The starting design is a 64-residue minibinder against the flagellar biosynthesis protein FlgN from Anaeromicrobium. It has an acidic leading loop and two helices, and it lies along the target's helices.

Target sequence, possibly one domain of the protein: MDKINELINICNNKIELLKEMLHITKGQKDIVSANNVDKLSRNIKEKQKIIDKINQLDIQFLETLNKVKDILNVQSMDEISLTKYPQFVEVKSRVKKIMEYLENIKKIDDENKLLIETEFNELKKKMKNVKVQQSGRKIASAYTKKYASVSGVFLDNNN

Starting binder: MKKKDDDDDDDDDDLEKLLELLKLDKEWDDLVFRQMVSGMMGDPEAYKKVKKEFKKVREILMKL

A model of the two together, with the target as the first chain:
């Protein structure tokens, strides 16, 4: 059935794009560690281009699968006889591989966001402490800071 | 390098921008993963629902 071969081809194309997405996702950690907003924006836009291509493939997959379900008079992919349509084993194999790529990408994406948020909160605390010392030299005033720093509160350059 | 030039330096603003981009990217990635899973499960109603939400978040992200 030519439509089942079309499903296999869509899955193969999606797997190749997911390999690219995995690479981009792995690289995002290094970009954030370098505190480079411009590189992060470019990384996100590059990822978006790949996702746009995957979205087109997902639409094609759903449309083609619906035609297969209509032709075979079934309501779900699980109802397709693998004995009668052995090519569909290849579709299921590719779908499983796609799910494994998605789980791996999601795991790395979650780890990236968590580690980065933690590192930046620590960096933000360090910069706040440096800022308090600098304000004490230049223009010390009781402005916006909640003075939780251990060493004290700088007010009007009192050393 | 021009560190420590400023009293209220751009490093705080850049850090806040970076964190905001990451938050939006995470929200978007979560929707993308759900959409891609829904597409592979062959569930067009789940896919359509996630795609609608995806468009909203993508428009916000692309403006940044």
């Amino acid at each position: 059935m030519d439509k089942i071969n079309e499903l296999i081809n869509i899955c193969n194309n999606k797997i190749e794009l997911l390999k690219e997405m995995l690479h981009i996702t792995k690289g995002q950690k290094d970009i954030v560690s370098a505190n480079n907003v411009d590189k992060l924006s470019r990384n996100i836009k590059e990822k978006q281009k790949i996702i746009d291509k995957i979205n087109q493939l997902d639409i094609q997959f759903l449309e083609t699968l619906n035609k297969v379900k209509d032709i075979l008079n079934v309501q779900s992919m699980d109802e397709i006889s693998l004995t009668k349509y052995p090519q569909f084993v290849e579709v299921k194999s590719r779908v499983k591989k796609i799910m494994e790529y998605l789980e791996n990408i999601k795991k790395i994406d979650d780890e990236n966001k968590l580690l980065i948020e933690t590192e930046f909160n620590e960096l933000k605390k360090k910069m706040k402490n440096v800022k308090v010392q600098q304000s004490g030299r230049k223009i010390a005033s009781a402005y916006t800071k909640k003075y939780a720093s251990v060493s004290g509160v700088f007010l009007d350059n009192n050393n | 390098m021009k560190k420590k030039d400023d009293d209220d330096d751009d490093d705080d603003d850049d850090l806040e921008k970076l964190l905001e981009l990451l938050k939006l990217d995470k929200e978007w990635d979560d929707l993308v993963f759900r959409q891609m899973v829904s597409g592979m499960m062959g569930d067009p109603e789940a896919y359509k629902k996630v795609k609608k939400e995806f468009k909203k978040v993508r428009e916000i992200l692309m403006k940044l």

The binder's first helix makes most of the contacts. Its L18 and L22 rest near the target's L40, its D25 and D29 pair with target lysines, and its M36 and M40 reach a largely hydrophobic patch including the target's I54, F61 and L102. The second helix adds contacts along the target's Q48 to L62.

All structures and binding effects described here come from computation, not measurement. Each mutant is compared with the parent, the best design so far.

## Mutant 1: R58->L

The binder's R58, in the second helix, forms a salt bridge with the target's D52. With leucine there, is predicted binding improved?

Prediction: No, it declines, and no reliable pose emerges. Leucine cannot pair with a carboxylate, so losing the bridge is a plausible cause.

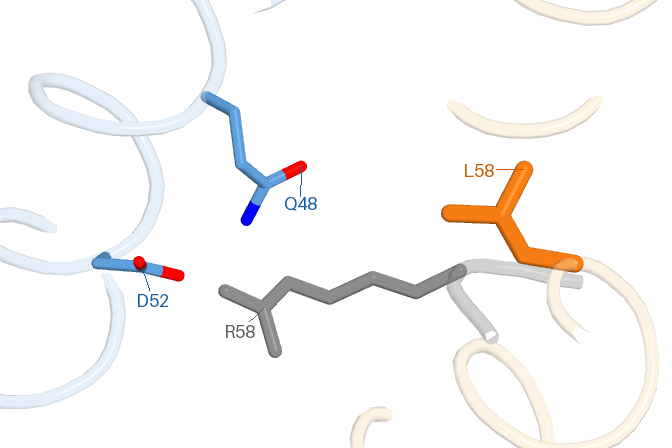
R58->L is overlaid on the parent's pose near target Q48 and D52, with the old side chain gray, the new one orange and target residues blue. The close-ups each come from a single predicted structure, whose polar contacts are dashed; some don't hold up in repeat predictions, and the text doesn't count them.

## Mutant 2: D7->Y and M62->Y

The binder's loop residue D7 has no lasting target contact, while its M62, late in the second helix, lies against the target's Q48. Is this mutant expected to bind more strongly or more weakly?

Prediction: More weakly, with its placement uncertain. A rigid ring may fit poorly where flexible methionine sat, but either mutation could be responsible.

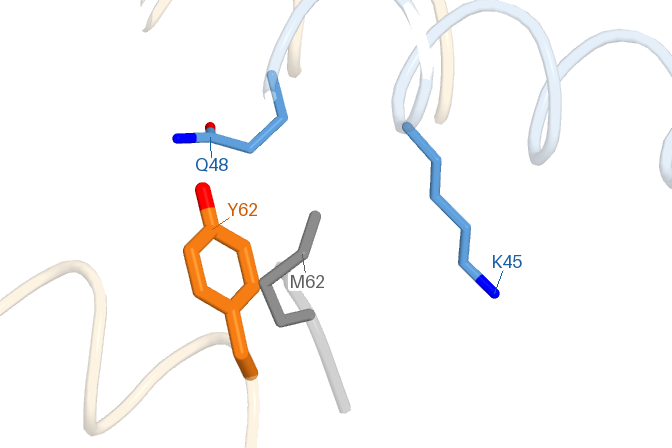
M62->Y is overlaid on the parent's pose near target K45 and Q48.

## Mutant 3: L22->R

In the first helix, the binder's L22 nestles against the target's L40, K113 and I116. Does arginine represent a predicted improvement?

Prediction: No, a regression, and the complex cannot be modelled with confidence. A positive charge probably sits badly among hydrophobic side chains and beside a lysine.

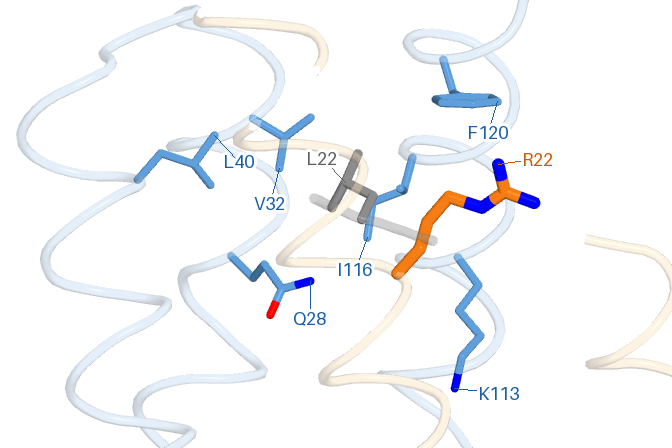
L22->R is shown with target L40, K113, I116 and F120.

## Mutant 4: D6->E and D29->H

The binder's D6 has no stable contact. Its D29 bridges the target's K47 and K113, but also presses against the like-charged D109. Does the pair improve modelled binding?

Prediction: No, it is on a par, and the parent stays. E6 remains unengaged, while H29 hydrogen bonds to the target's D109. Relief from repulsion may offset the lost bridges, though the pose also shifts, breaking the binder's salt bridges to target K124 and K131.

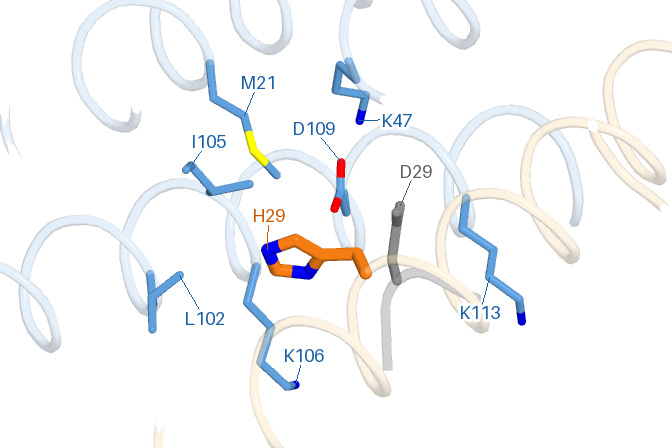
D29->H is shown with target K47, D109 and K113.

## Mutant 5: Q35->L

The binder's Q35, in the first helix, hydrogen bonds to the target's N55. Does leucine make a stronger or a weaker predicted binder?

Prediction: A stronger one, and it becomes the parent. L35 only grazes the target's N55 and D58, and the bridge from binder E16 to target K124 disappears. The contacts do not explain the gain.

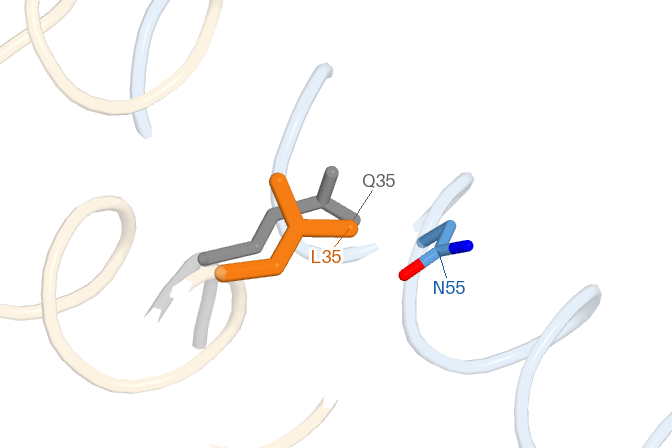
Q35->L is shown beside target N55.

## Mutant 6: D25->Y and F33->I

The binder's D25 hydrogen bonds to the target's Q28, touches I44 and bridges K47, with the acidic D109 nearby. The binder's F33 rests on target I105 and K106. Do these mutations amount to a computed improvement?

Prediction: Yes, an improvement, and both are carried forward. Y25 keeps the hydrogen bond and lies against the target's Q28, I44 and I116, while I33 retains only K106. Tyrosine plausibly supplies packing surface and removes a charge conflict, but its share cannot be separated from that of I33.

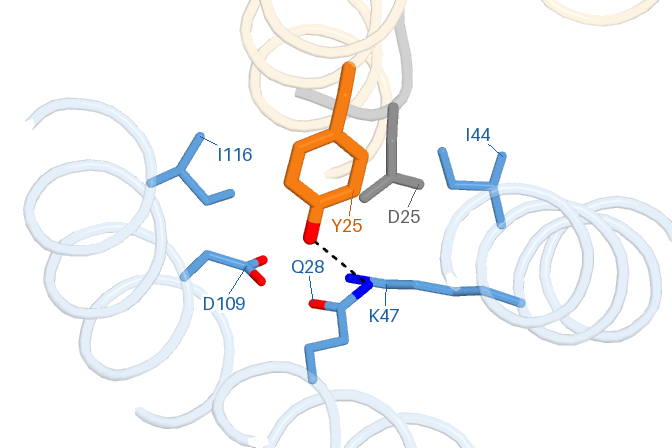
D25->Y is shown with target Q28, I44, K47, D109 and I116.

## Mutant 7: L18->V

Early in the first helix, the binder's L18 leans on the target's V37. Is predicted binding better with valine?

Prediction: No, it declines sharply. The pose shifts, V18 meets the target's L123 and M127 instead, and the binder's W28 loses its contact with target K47 and hydrogen bond to Q48. Valine is shorter and less suited to helices, which may unseat this stretch.

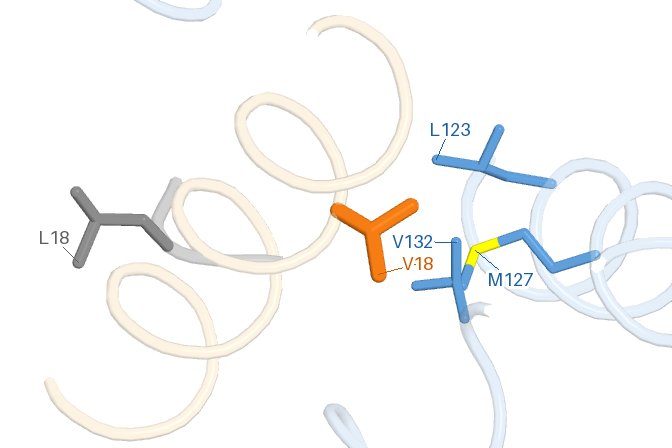
L18->V is shown near target L123 and M127, with the parent overlaid on the new pose.

## Mutant 8: L22->M and M36->Q

The binder's L22 now contacts the target's I116 and F120. Its M36 sits among target M21, I51, I54 and L102, with a backbone hydrogen bond to K14. Should we expect stronger or weaker binding?

Prediction: Neither; it is about equivalent, so the parent stays. M22 extends to the target's E119 and L123, while Q36 loses M21 and I51. Added packing at one site may balance a loss at the other. Unlike arginine, methionine keeps position 22 hydrophobic.

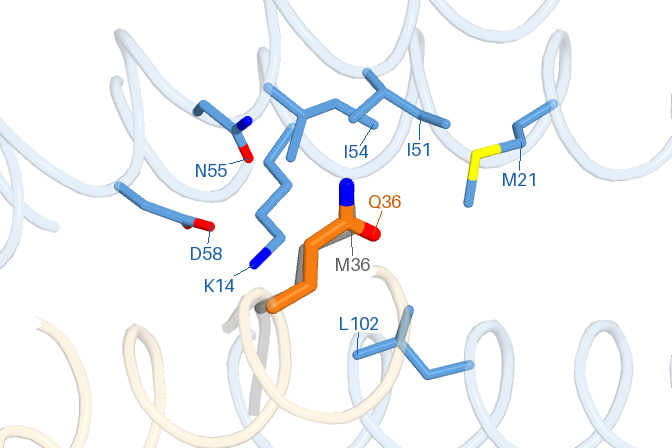
M36->Q is shown with target K14, M21, I51, I54 and L102.

## Mutant 9: G39->V and P44->E

The binder's G39, late in the first helix, scarcely reaches the target's D58, F61 and L62. Its P44, in the second helix, just brushes target L62. Is this pair a predicted improvement?

Prediction: Yes, and it becomes the parent. V39 settles against the target's D58, F61 and L62, and E44 hydrogen bonds to N66, although the binder's M36 and Y47 give up some contacts. Valine likely fills space that glycine left empty, but either mutation may contribute.

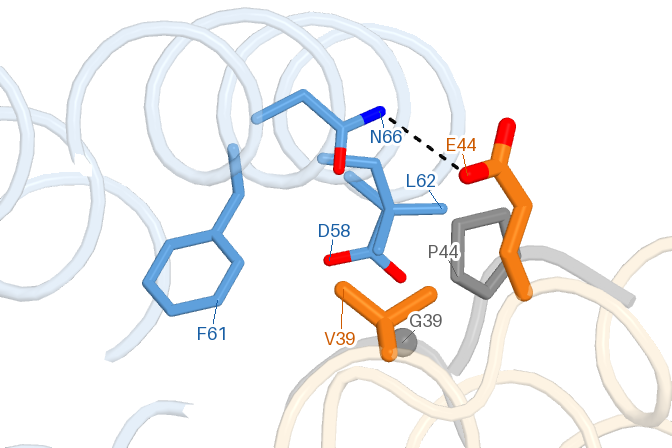
G39->V and P44->E are shown with target D58, F61, L62 and N66.

## Mutant 10: D12->Y and E16->K

Near the start of the first helix, the binder's D12 forms a salt bridge with target K131, and its E16 has no persistent partner. Does modelled binding improve?

Prediction: No, it stays level, and neither mutation is kept. Y12 lies on the target's M127, V130 and K131, and K16 also reaches M127. This packing may only compensate for the lost bridge and a lost hydrogen bond between binder Y25 and target D109.

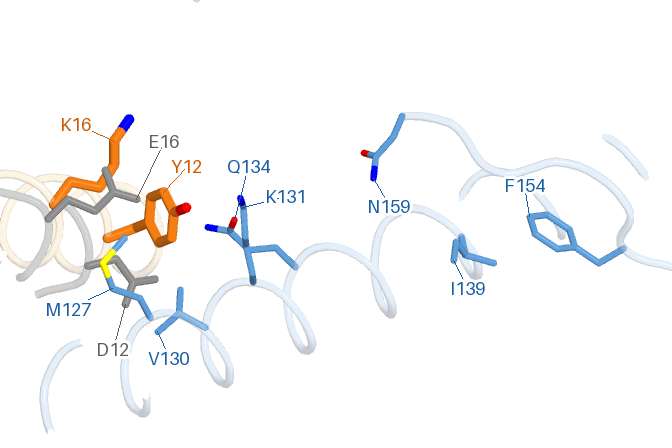
D12->Y and E16->K are shown with target M127, V130 and K131.

## Mutant 11: D14->K and L19->F

The binder's D14 skims the target's V37, and its L19 rests on target F120. Is the mutant predicted to be stronger or weaker?

Prediction: Neither, so the parent stands. K14 and F19 of the binder make the same contacts as their predecessors. Position 14 is probably too peripheral for its charge to matter much.

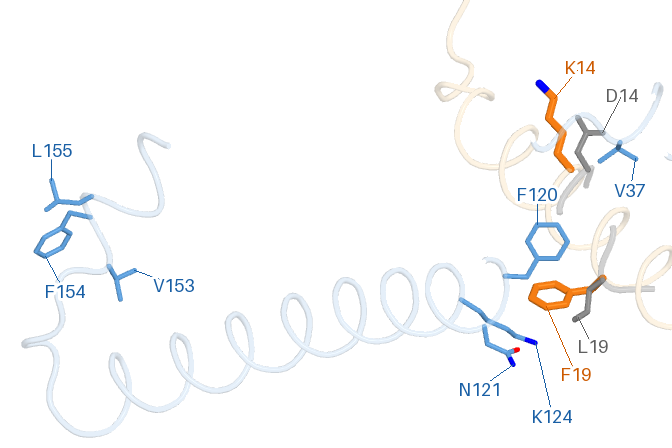
L19->F and D14->K are shown with target V37 and F120.

## Mutant 12: L19->F

Here only the binder's L19, the neighbor of target F120, changes. Does phenylalanine alone bring a computed improvement?

Prediction: No; binding is neither better nor worse. F19 still meets F120, so either hydrophobic side chain seems adequate. This also suggests that D14->K was hiding no benefit.

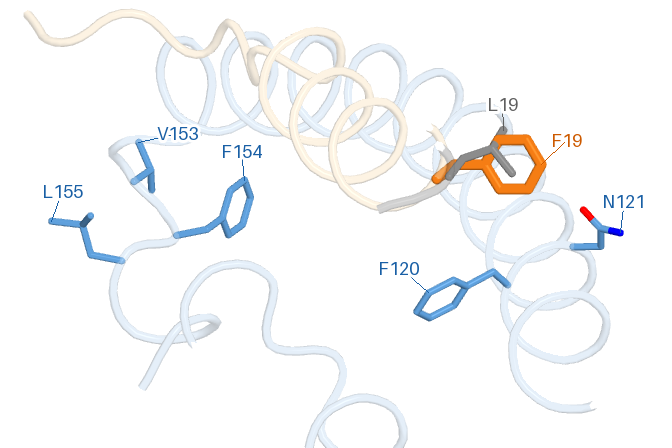
L19->F is shown with target F120 and N121.

## Mutant 13: D12->Y

The binder's D12, the partner of target K131, now changes by itself. Is predicted binding improved?

Prediction: No, it is comparable, and the parent is retained. Y12 gives up the bridge and rests on the target's M127, apparently an even trade.

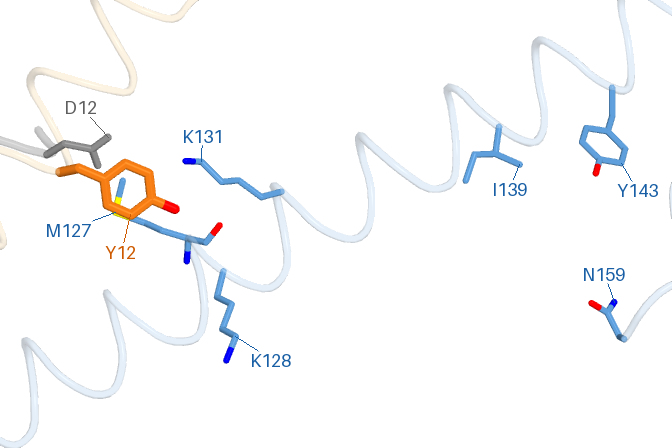
D12->Y is shown with target M127 and K131.

## Mutant 14: D12->S and L61->G

The binder's D12 bridges target K131, and its L61, in the second helix, contacts target I44. Which is expected, a stronger binder or a weaker one?

Prediction: A weaker one. Neither new residue holds a target contact. Serine offers none of tyrosine's substitute packing, while glycine removes a hydrophobic side chain and may loosen the helix. Either could account for the decline.

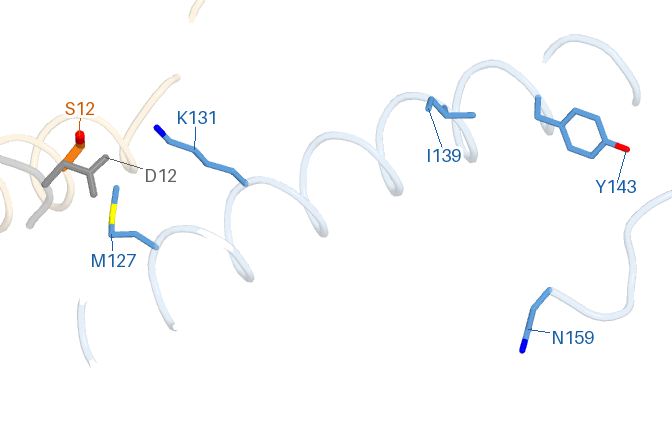
D12->S is shown with target M127 and K131.

## Mutant 15: V39->Y and M62->Q

The binder's V39 sits against the target's D58, F61 and L62, and its M62 against K45 and Q48. Does this pair represent a modelled improvement?

Prediction: No, a large regression, with no dependable pose. Tyrosine may be too bulky for a site that accommodates valine, though the more polar glutamine could also be costly.

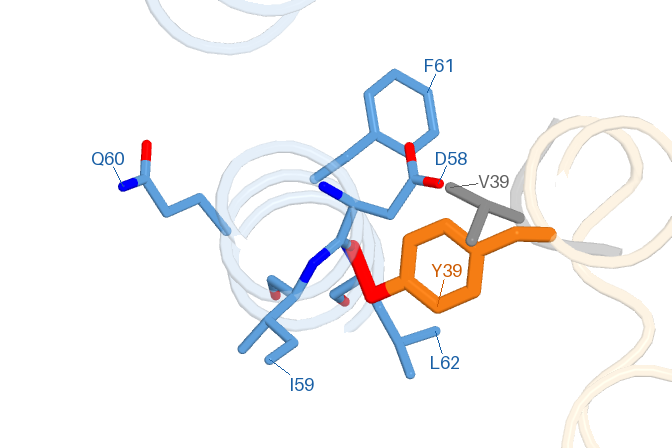
V39->Y is shown with target D58, F61 and L62.

## Mutant 16: V39->N

This time the binder's V39 alone changes, at its site beside target D58, F61 and L62. Does asparagine improve predicted binding?

Prediction: No, it falls steeply. N39 hydrogen bonds to the target's K14 and the backbone of D58, and still touches D58 and L62, but loses F61. The new hydrogen bonds apparently cannot repay the cost of putting a polar amide in a hydrophobic site.

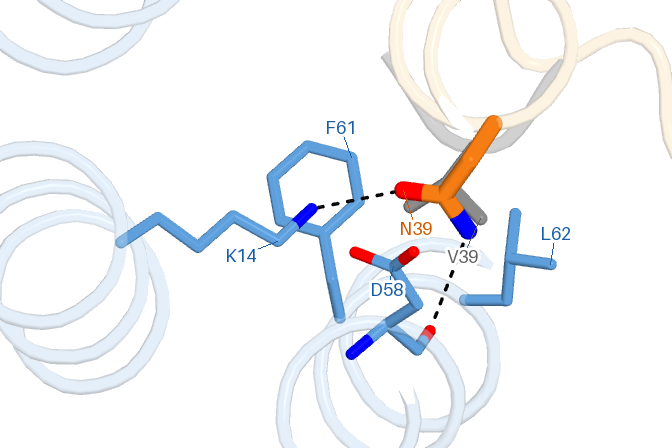
V39->N is shown with target K14, D58, F61 and L62.

## What the target wants

The best design is mutant 9, carrying D25->Y, F33->I, Q35->L, G39->V and P44->E. It is predicted to bind far better than the start, with a confidently modelled interface.

Final binder: MKKKDDDDDDDDDDLEKLLELLKLYKEWDDLVIRLMVSVMMGDEEAYKKVKKEFKKVREILMKL

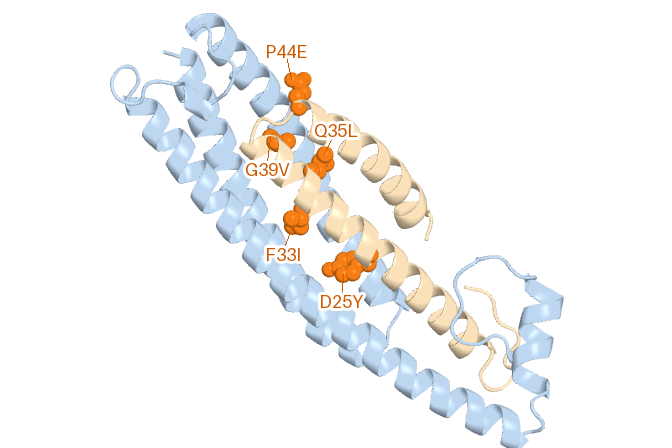
The final complex shows the target in pale blue, the binder in pale orange and the side chains changed from the start as orange spheres.

The predictions favor a long hydrophobic face on the binder's first helix. Position 18 prefers leucine to valine, 22 suits a flexible hydrophobic residue, and 39 suits a compact one against the target's F61 and L62. Binder W28 and M40, never varied, pack broadly around target I51 and F61, respectively. Tyrosine at 25 and glutamate at 44 offer hydrogen bonds, though each is supported only as part of a pair. Leucine is favored over glutamine at 35, for unclear reasons.

On the second helix, the predictions favor keeping R58 opposite the target's D52 and, less certainly, the binder's L61 and M62. Binder positions 12, 14, 16 and 19 tolerate some substitutions without predicted gain. The changes to avoid are a positive charge at 22, a shortened side chain at 18, loss of the charge at 58, and a polar or, probably, bulky residue at 39.